Designing a minibinder for a 1,4-dihydroxy-2-naphthoyl-CoA hydrolase

An exposed β-strand poses a mixed chemical problem: a partner must satisfy its backbone hydrogen bonds while accommodating the side chains on either face. At this site on 1,4-dihydroxy-2-naphthoyl-CoA hydrolase from Planctomycetaceae, those surroundings include aromatic rings, aliphatic groups and positive charges. All structures described here, and every gain, loss or absence of effect, are computed rather than measured.

The target sequence is: MSDKISTYVHRRQVQFSETDMAGIVHFAQFYRYMEEAEHAFLRSVGLSVMMHNADGSILGWPRVRCQCGFKAPAFFEDQLDIEVRVQRIGVKSLTLDFIVTRDDGPEANGGRPTLIAEGSMKTVACTFTPDRKMTSVPVPEAFLSRVEEAGE

The starting binder, of 66 residues, is: SDFEDFIEELLKGTSYELVYYSFDEDSGLLSAIFKEGNDELVIEVSGPGMSEDELLEFLRENLYSD

Here is the predicted structure of the unmutated complex.
Amino acid sequence: MSDKISTYVHRRQVQFSETDMAGIVHFAQFYRYMEEAEHAFLRSVGLSVMMHNADGSILGWPRVRCQCGFKAPAFFEDQLDIEVRVQRIGVKSLTLDFIVTRDDGPEANGGRPTLIAEGSMKTVACTFTPDRKMTSVPVPEAFLSRVEEAGE
Amino acid sequence: SDFEDFIEELLKGTSYELVYYSFDEDSGLLSAIFKEGNDELVIEVSGPGMSEDELLEFLRENLYSD
């Protein structure tokens, strides 16, 4: 049994600034929710999307591909659960899946959450030197020791 | 063009259509948005001091590998 993690649920409430006049979340906000969930996932195991290396370089994770399929609207003050799943760990990349649901409370929908959106994000491990040269690198051991693919 | 070649290769065999493309020389931010119905694909990379061609090369090397 591995003590690495492969999933994480980030919970957040829709804020007014994220909605239009009808109280509906603009679809572009879901990419911000996915990024927020990615940060929370890594933070839960003591990692970050930005880490300083001893040689003065910075480890970052440029997003080379991000997809989102929108299933239902989300509204101001909705309680959203964003599940992050490690889909794949490549040599230099990390691919995460996201499932966004709305918690309608125990009295609604038989207590079942409503599917709002599904997404994925591919990021590439890169170092940035003090002179701003960006170079892709293998996924660092600090990540490999703490996360694993979710599997199906 | 290099951008047109990249997009043609990226979208081969799909119904995605390019909706938005930008490259900002000051920040080095390259951003592209594609749509297919309710599905959206975004490519976004920032390399301060890198040219558009350098960023497209980075994407070619890293988008599909692994």

The binder's third strand pairs with the target strand around Cys66 and Cys68, its second helix covers target Val64 and Val124, and its tail reaches target Lys122 and Arg88. Each design is compared with the working design, the best so far. Changed residues always belong to the binder.

1. Glutamate 44 is changed to proline, leucine 59 to aspartate, leucine 63 to tyrosine and aspartate 66 to glutamate. Glu44 forms a salt bridge with target Arg63, both leucines rest on target Val64, and Asp66 hydrogen-bonds around target Ser93. Predicted affinity falls, and the complex cannot be modelled reliably. Proline in a pairing strand and charge against a valine are both plausible causes.

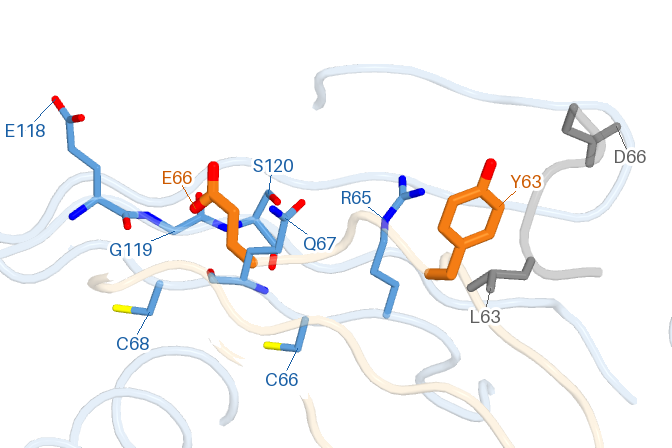
Aspartate 66 to glutamate and leucine 63 to tyrosine, overlaid on the earlier pose near target Arg65 to Cys68 and Glu118 to Ser120, with old side chains gray, new ones orange and target residues blue. In every panel, a dashed line is a polar contact in that particular model; the text counts only contacts that most of the models share.

2. Asparagine 62 becomes aspartate and leucine 63 becomes lysine. Asn62 touches target Val124, Leu63 lies against target Val64 and Arg65, and both hydrogen-bond to target Lys122 through their backbones. Predicted binding is weaker, with no dependable placement of the binder. Charges may be poorly tolerated beside these valines.

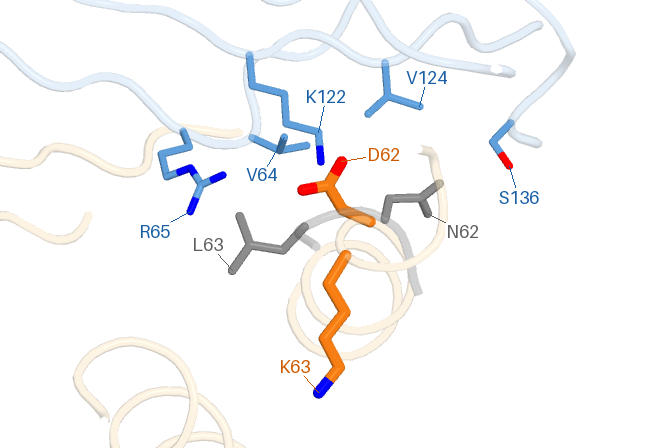
Asparagine 62 to aspartate and leucine 63 to lysine, with target Val64, Arg65, Lys122 and Val124.

3. The changes are aspartate 39 to leucine, leucine 41 to asparagine, glutamate 44 to arginine and leucine 59 to proline. Asp39 grazes target Cys68 and Gly69, Leu41 lies across target Arg65 and Gln67, and Glu44 and Leu59 meet target Arg63 and Val64 respectively. The predicted effect is negative and the binding mode uncertain. Arginine could repel target Arg63, and proline could disrupt the helix.

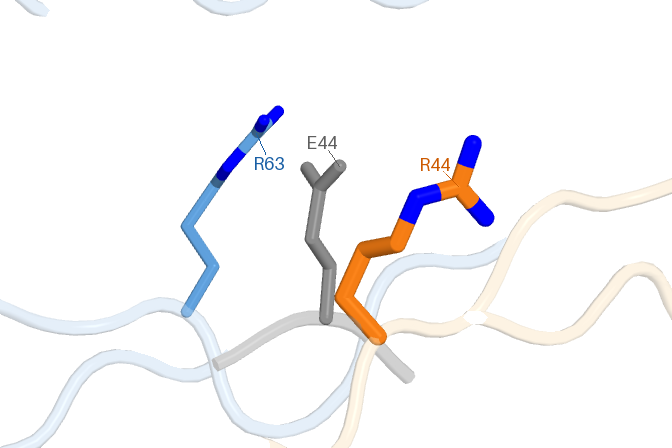
Glutamate 44 to arginine, overlaid on the earlier pose beside target Arg63.

4. Glutamate 40 is changed to isoleucine and leucine 41 to methionine. Glu40 touches target Phe27 and hydrogen-bonds to target Tyr31, while Leu41 covers target Arg65 and Gln67. Predicted affinity rises, and this becomes the working design. Ile40 gives up the Tyr31 contacts in this model but reaches target Phe70, keeping Phe27 and its backbone bond to target Cys68; Met41 retains leucine's partners. A hydrocarbon probably suits these aromatic rings better than a carboxylate, although methionine may also contribute.

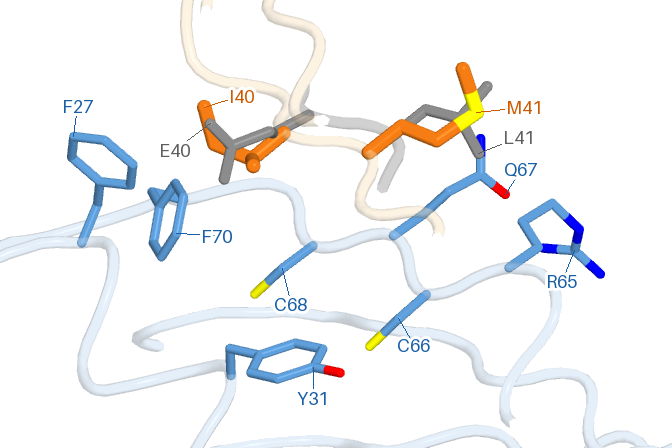
Glutamate 40 to isoleucine and leucine 41 to methionine, with target Phe27, Tyr31, Arg65, Gln67 and Phe70.

5. Methionine 50 becomes proline, glutamate 54 glycine, tyrosine 64 leucine and aspartate 66 serine. Met50 contacts target Met134, Glu54 has no stable partner, Tyr64 brushes target Lys122, and Asp66 now pairs with target Arg88. The result is a poorer predicted binder whose position is unresolved. Losing the salt bridge or loosening the helix with glycine could be responsible.

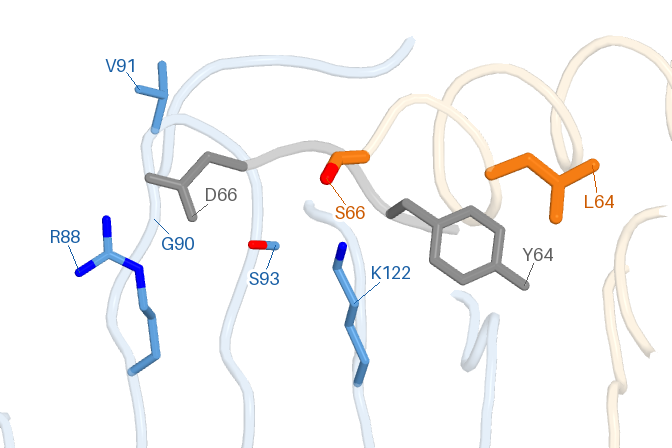
Aspartate 66 to serine and tyrosine 64 to leucine, overlaid on the earlier pose near target Arg88, Ser93 and Lys122.

6. Isoleucine 40 is changed to valine, glutamate 44 to tyrosine, tyrosine 64 to tryptophan and aspartate 66 to arginine. Ile40 contacts target Phe27 and Phe70, Tyr64 skims target Lys122, and the acids pair with target Arg63 and Arg88. Predicted affinity falls. Val40 and Trp64 keep their predecessors' contacts, but both salt bridges disappear and Arg66 sits close to target Arg88, suggesting an electrostatic penalty.

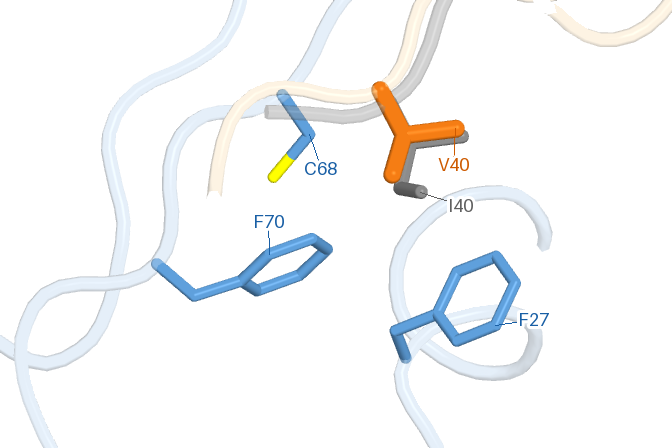
Isoleucine 40 to valine, with target Phe27, Cys68 and Phe70.

7. Aspartate 39, in marginal contact with target Cys68, Gly69 and Phe70, becomes asparagine. Predicted binding is stronger, and the change is carried forward. Asn39 settles against target Gly69, and binder Ile40 gains side-chain contact with target Cys68. Because this change stands alone, the gain belongs to it: a neutral amide probably costs less to shield from water than a carboxylate of similar shape.

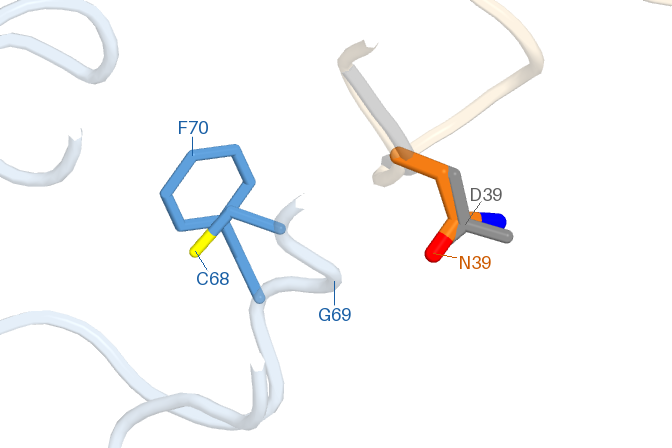
Aspartate 39 to asparagine, with target Cys68, Gly69 and Phe70.

8. The changes are leucine 11 to alanine, lysine 12 to arginine, valine 42 to isoleucine and methionine 50 to glutamine. The first two have no lasting target contact; Val42 meets target Tyr31 and Cys66, and Met50 touches target Lys133 and Met134. The predicted effect is positive, and all four enter the working design. Ile42 keeps valine's partners, while Gln50 retains Met134 and hydrogen-bonds to the backbone of target Arg132. Binder Glu44 gains a backbone bond with target Val64, although binder Glu54 loses a salt bridge to target Lys133. Longer strand pairing and the glutamine bond may both help.

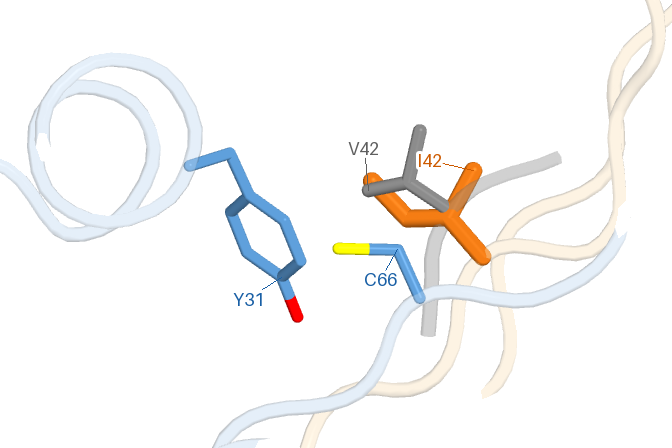
Valine 42 to isoleucine, with target Tyr31 and Cys66.

9. Tyrosine 16, which has no persistent target contact in the working design, becomes tryptophan. Predicted affinity is essentially unchanged, so tyrosine stays. The larger ring reaches target Gln67, but this contact with a polar side chain apparently adds little.

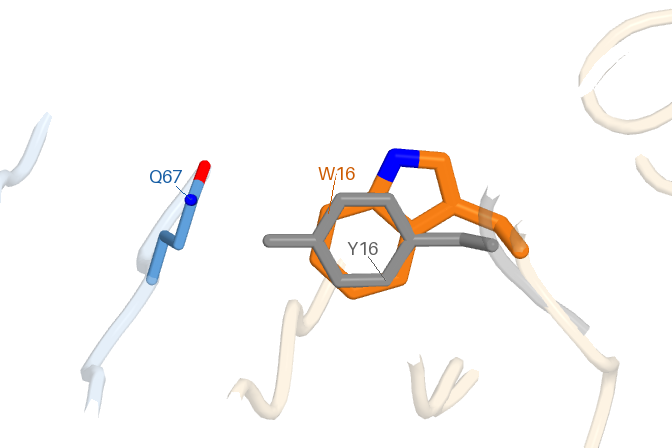
Tyrosine 16 to tryptophan, with target Gln67.

10. Leucine 63 becomes aspartate and serine 65 becomes glutamate. Leu63 rests on target Val64, and both backbones hydrogen-bond to target Lys122. Predicted binding is much weaker. The new acids form salt bridges with target Arg65 and Arg88 respectively, but the old contacts vanish, as does binder Glu44's backbone bond with target Val64. The ion pairs seem a poor exchange for nonpolar packing and backbone bonding.

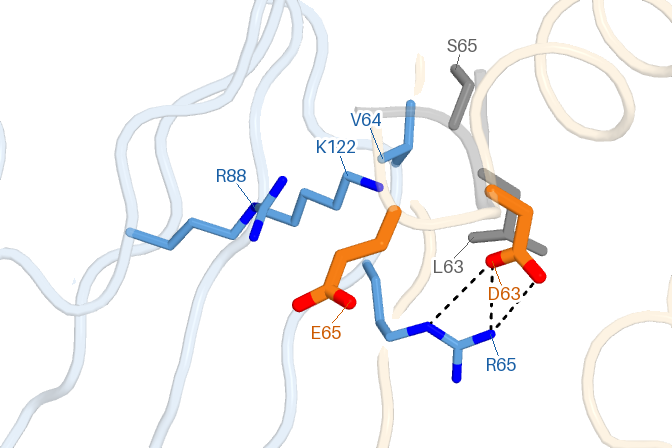
Leucine 63 to aspartate and serine 65 to glutamate, with target Val64, Arg65, Arg88 and Lys122.

11. Isoleucine 40 is changed to valine, isoleucine 43 to glutamine, phenylalanine 58 to leucine and leucine 59 to phenylalanine. Ile40 sits among the target's aromatic rings, Ile43 touches target Arg65, Phe58 fills a patch including target Val64, Val124, Cys126 and Met134, and Leu59 adjoins Val64. Predicted affinity falls sharply, and no trustworthy arrangement emerges. The helix stays hydrophobic, so shape may matter there, though the strand changes could equally be at fault.

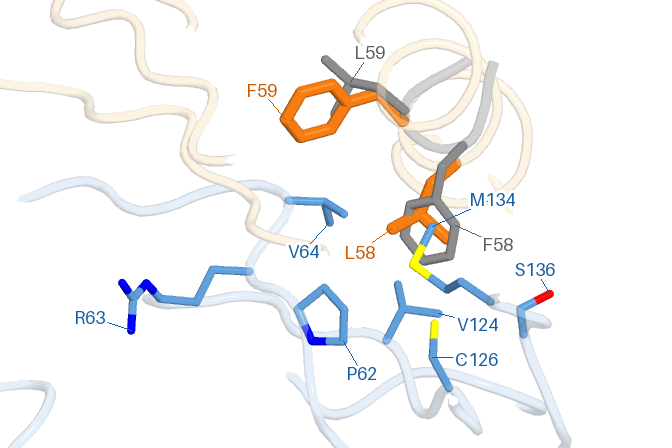
Phenylalanine 58 to leucine and leucine 59 to phenylalanine, with target Val64, Val124, Cys126 and Met134.

12. Isoleucine 43 becomes methionine, glutamate 44 lysine, glycine 47 asparagine and tyrosine 64 phenylalanine. Ile43 and Glu44 engage target Arg65 and Arg63 respectively; Gly47 lightly touches target Phe128 and Met134, and Tyr64 target Lys122. This is a far poorer predicted binder, with no reliable docking. Charge reversal beside Arg63 and crowding at the former glycine are possible explanations.

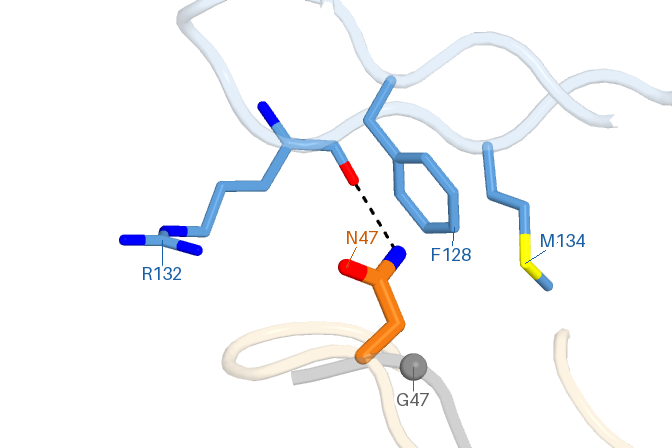
Glycine 47 to asparagine, with target Phe128, Arg132 and Met134.

13. The changes are methionine 41 to histidine, glutamate 44 to alanine, proline 48 to glutamate and asparagine 62 to leucine. Met41 covers target Arg65 and Gln67, Glu44 pairs with target Arg63, Pro48 grazes target Arg132, and Asn62's contacts include a hydrogen bond to target Ser136. The predicted effect is strongly negative. His41 hydrogen-bonds to Arg65, Glu48 pairs with Arg132, and Leu62 reaches target Val64. These gains apparently cannot offset losing the Arg63 salt bridge, the Ser136 bond and binder Gln50's contacts.

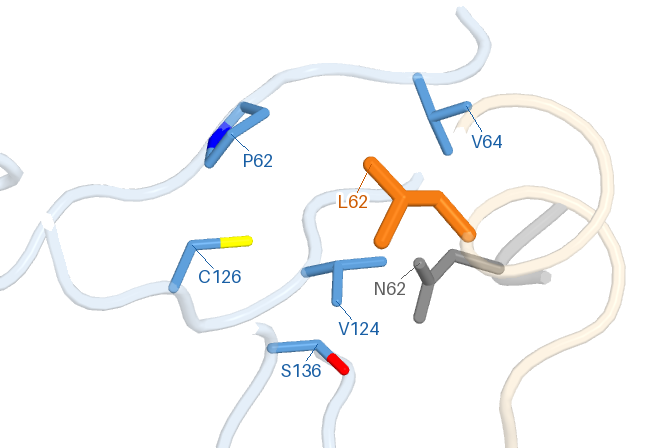
Asparagine 62 to leucine, with target Val64, Val124 and Ser136.

14. Glutamate 9 becomes aspartate, leucine 18 isoleucine, isoleucine 33 threonine and serine 46 glutamate. Only Ser46 borders the target, brushing its Pro62, Phe128 and Met134. Predicted affinity rises, and the working design takes all four changes. Glu46 remains just as peripheral, and binder Asp66 loses backbone bonds to target Lys92 and Ser93, so the contacts do not explain the gain.

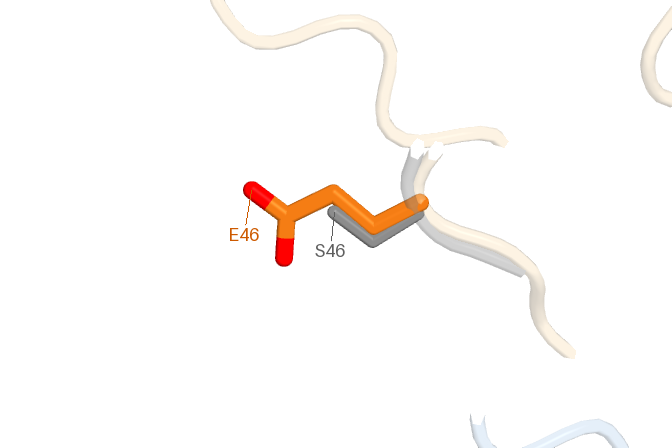
Serine 46 to glutamate, with no target residue near enough to be drawn.

15. Aspartate 5 is changed to glutamate and serine 65 to alanine. Asp5 has no regular target partner, and Ser65 hydrogen-bonds to target Lys122 through its backbone. The predicted effect is neutral, and neither change is kept. Alanine preserves the bond, suggesting that the hydroxyl is dispensable.

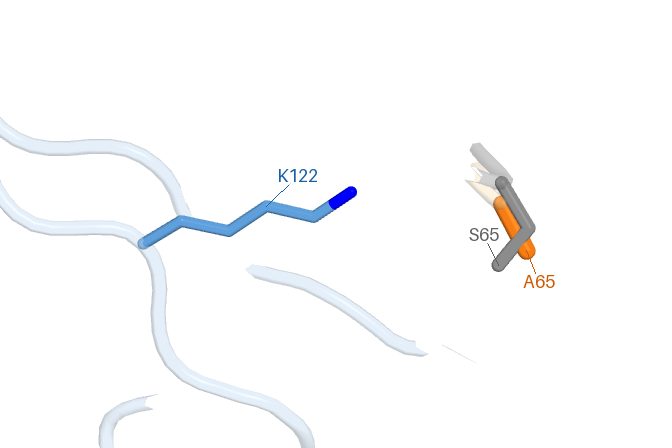
Serine 65 to alanine, with target Lys122.

16. Isoleucine 42 becomes tyrosine, isoleucine 43 leucine, glutamate 44 proline and phenylalanine 58 methionine. The first three line the pairing strand, touching target Tyr31, Arg65 and Arg63 respectively, while Phe58 covers the patch around target Val124. Predicted binding is far weaker and the geometry uncertain. Proline lacks the amide hydrogen used in strand pairing, and methionine may fill the patch less well than a ring.

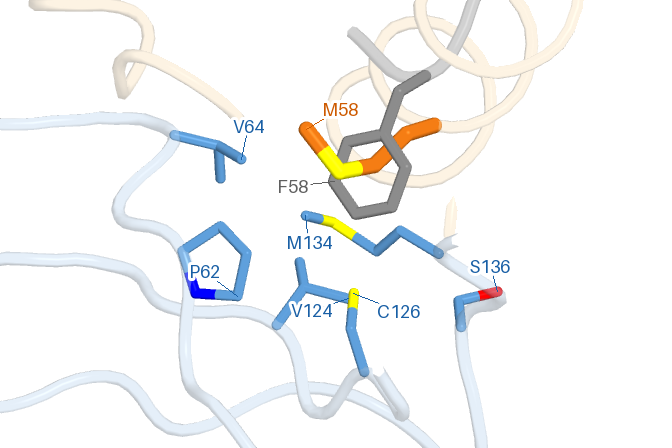
Phenylalanine 58 to methionine, with target Val64, Val124, Cys126 and Met134.

The best overall is design 14, which includes the changes from designs 4, 7 and 8. It is a much better predicted binder than the starting design, and its interface is modelled with confidence.

Its sequence is: SDFEDFIEDLARGTSYEIVYYSFDEDSGLLSATFKEGNNIMIIEVEGPGQSEDELLEFLRENLYSD

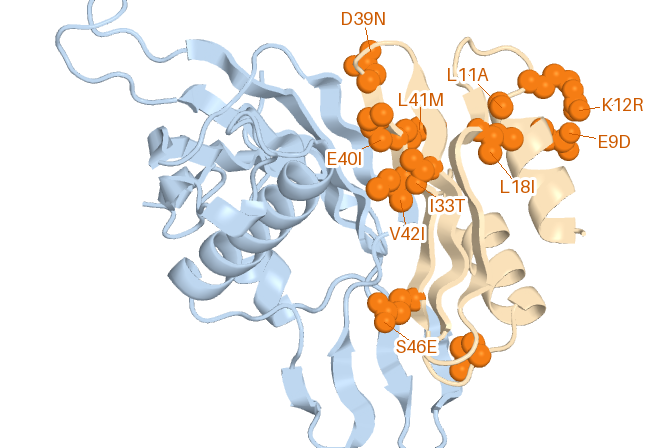
The final complex, with the target pale blue, the binder pale orange and side chains that differ from the start as orange spheres.

The predictions favor a binder whose backbone at positions 38, 40, 42 and 44 pairs with target Phe70, Cys68, Cys66 and Val64. They favor isoleucines at 40 and 42 against the target's aromatic rings, neutral asparagine at 39, and methionine 41 and isoleucine 43 along target Arg65. Binder Phe58, Leu59 and Leu63 supply nonpolar cover around target Val64, while the backbone at 62, 63 and 65 holds target Lys122. Acids at 44 and 66 complement target Arg63 and Arg88, and glutamine 50 bonds to the backbone of target Arg132.

Apart from asparagine 39, these preferences rest on grouped changes and modelled contacts. With that caution, the predictions argue against proline in the pairing strand or second helix, removing or reversing those two acids, replacing Phe58, and trading nonpolar contact near target Val64 for charge, even when a new salt bridge forms.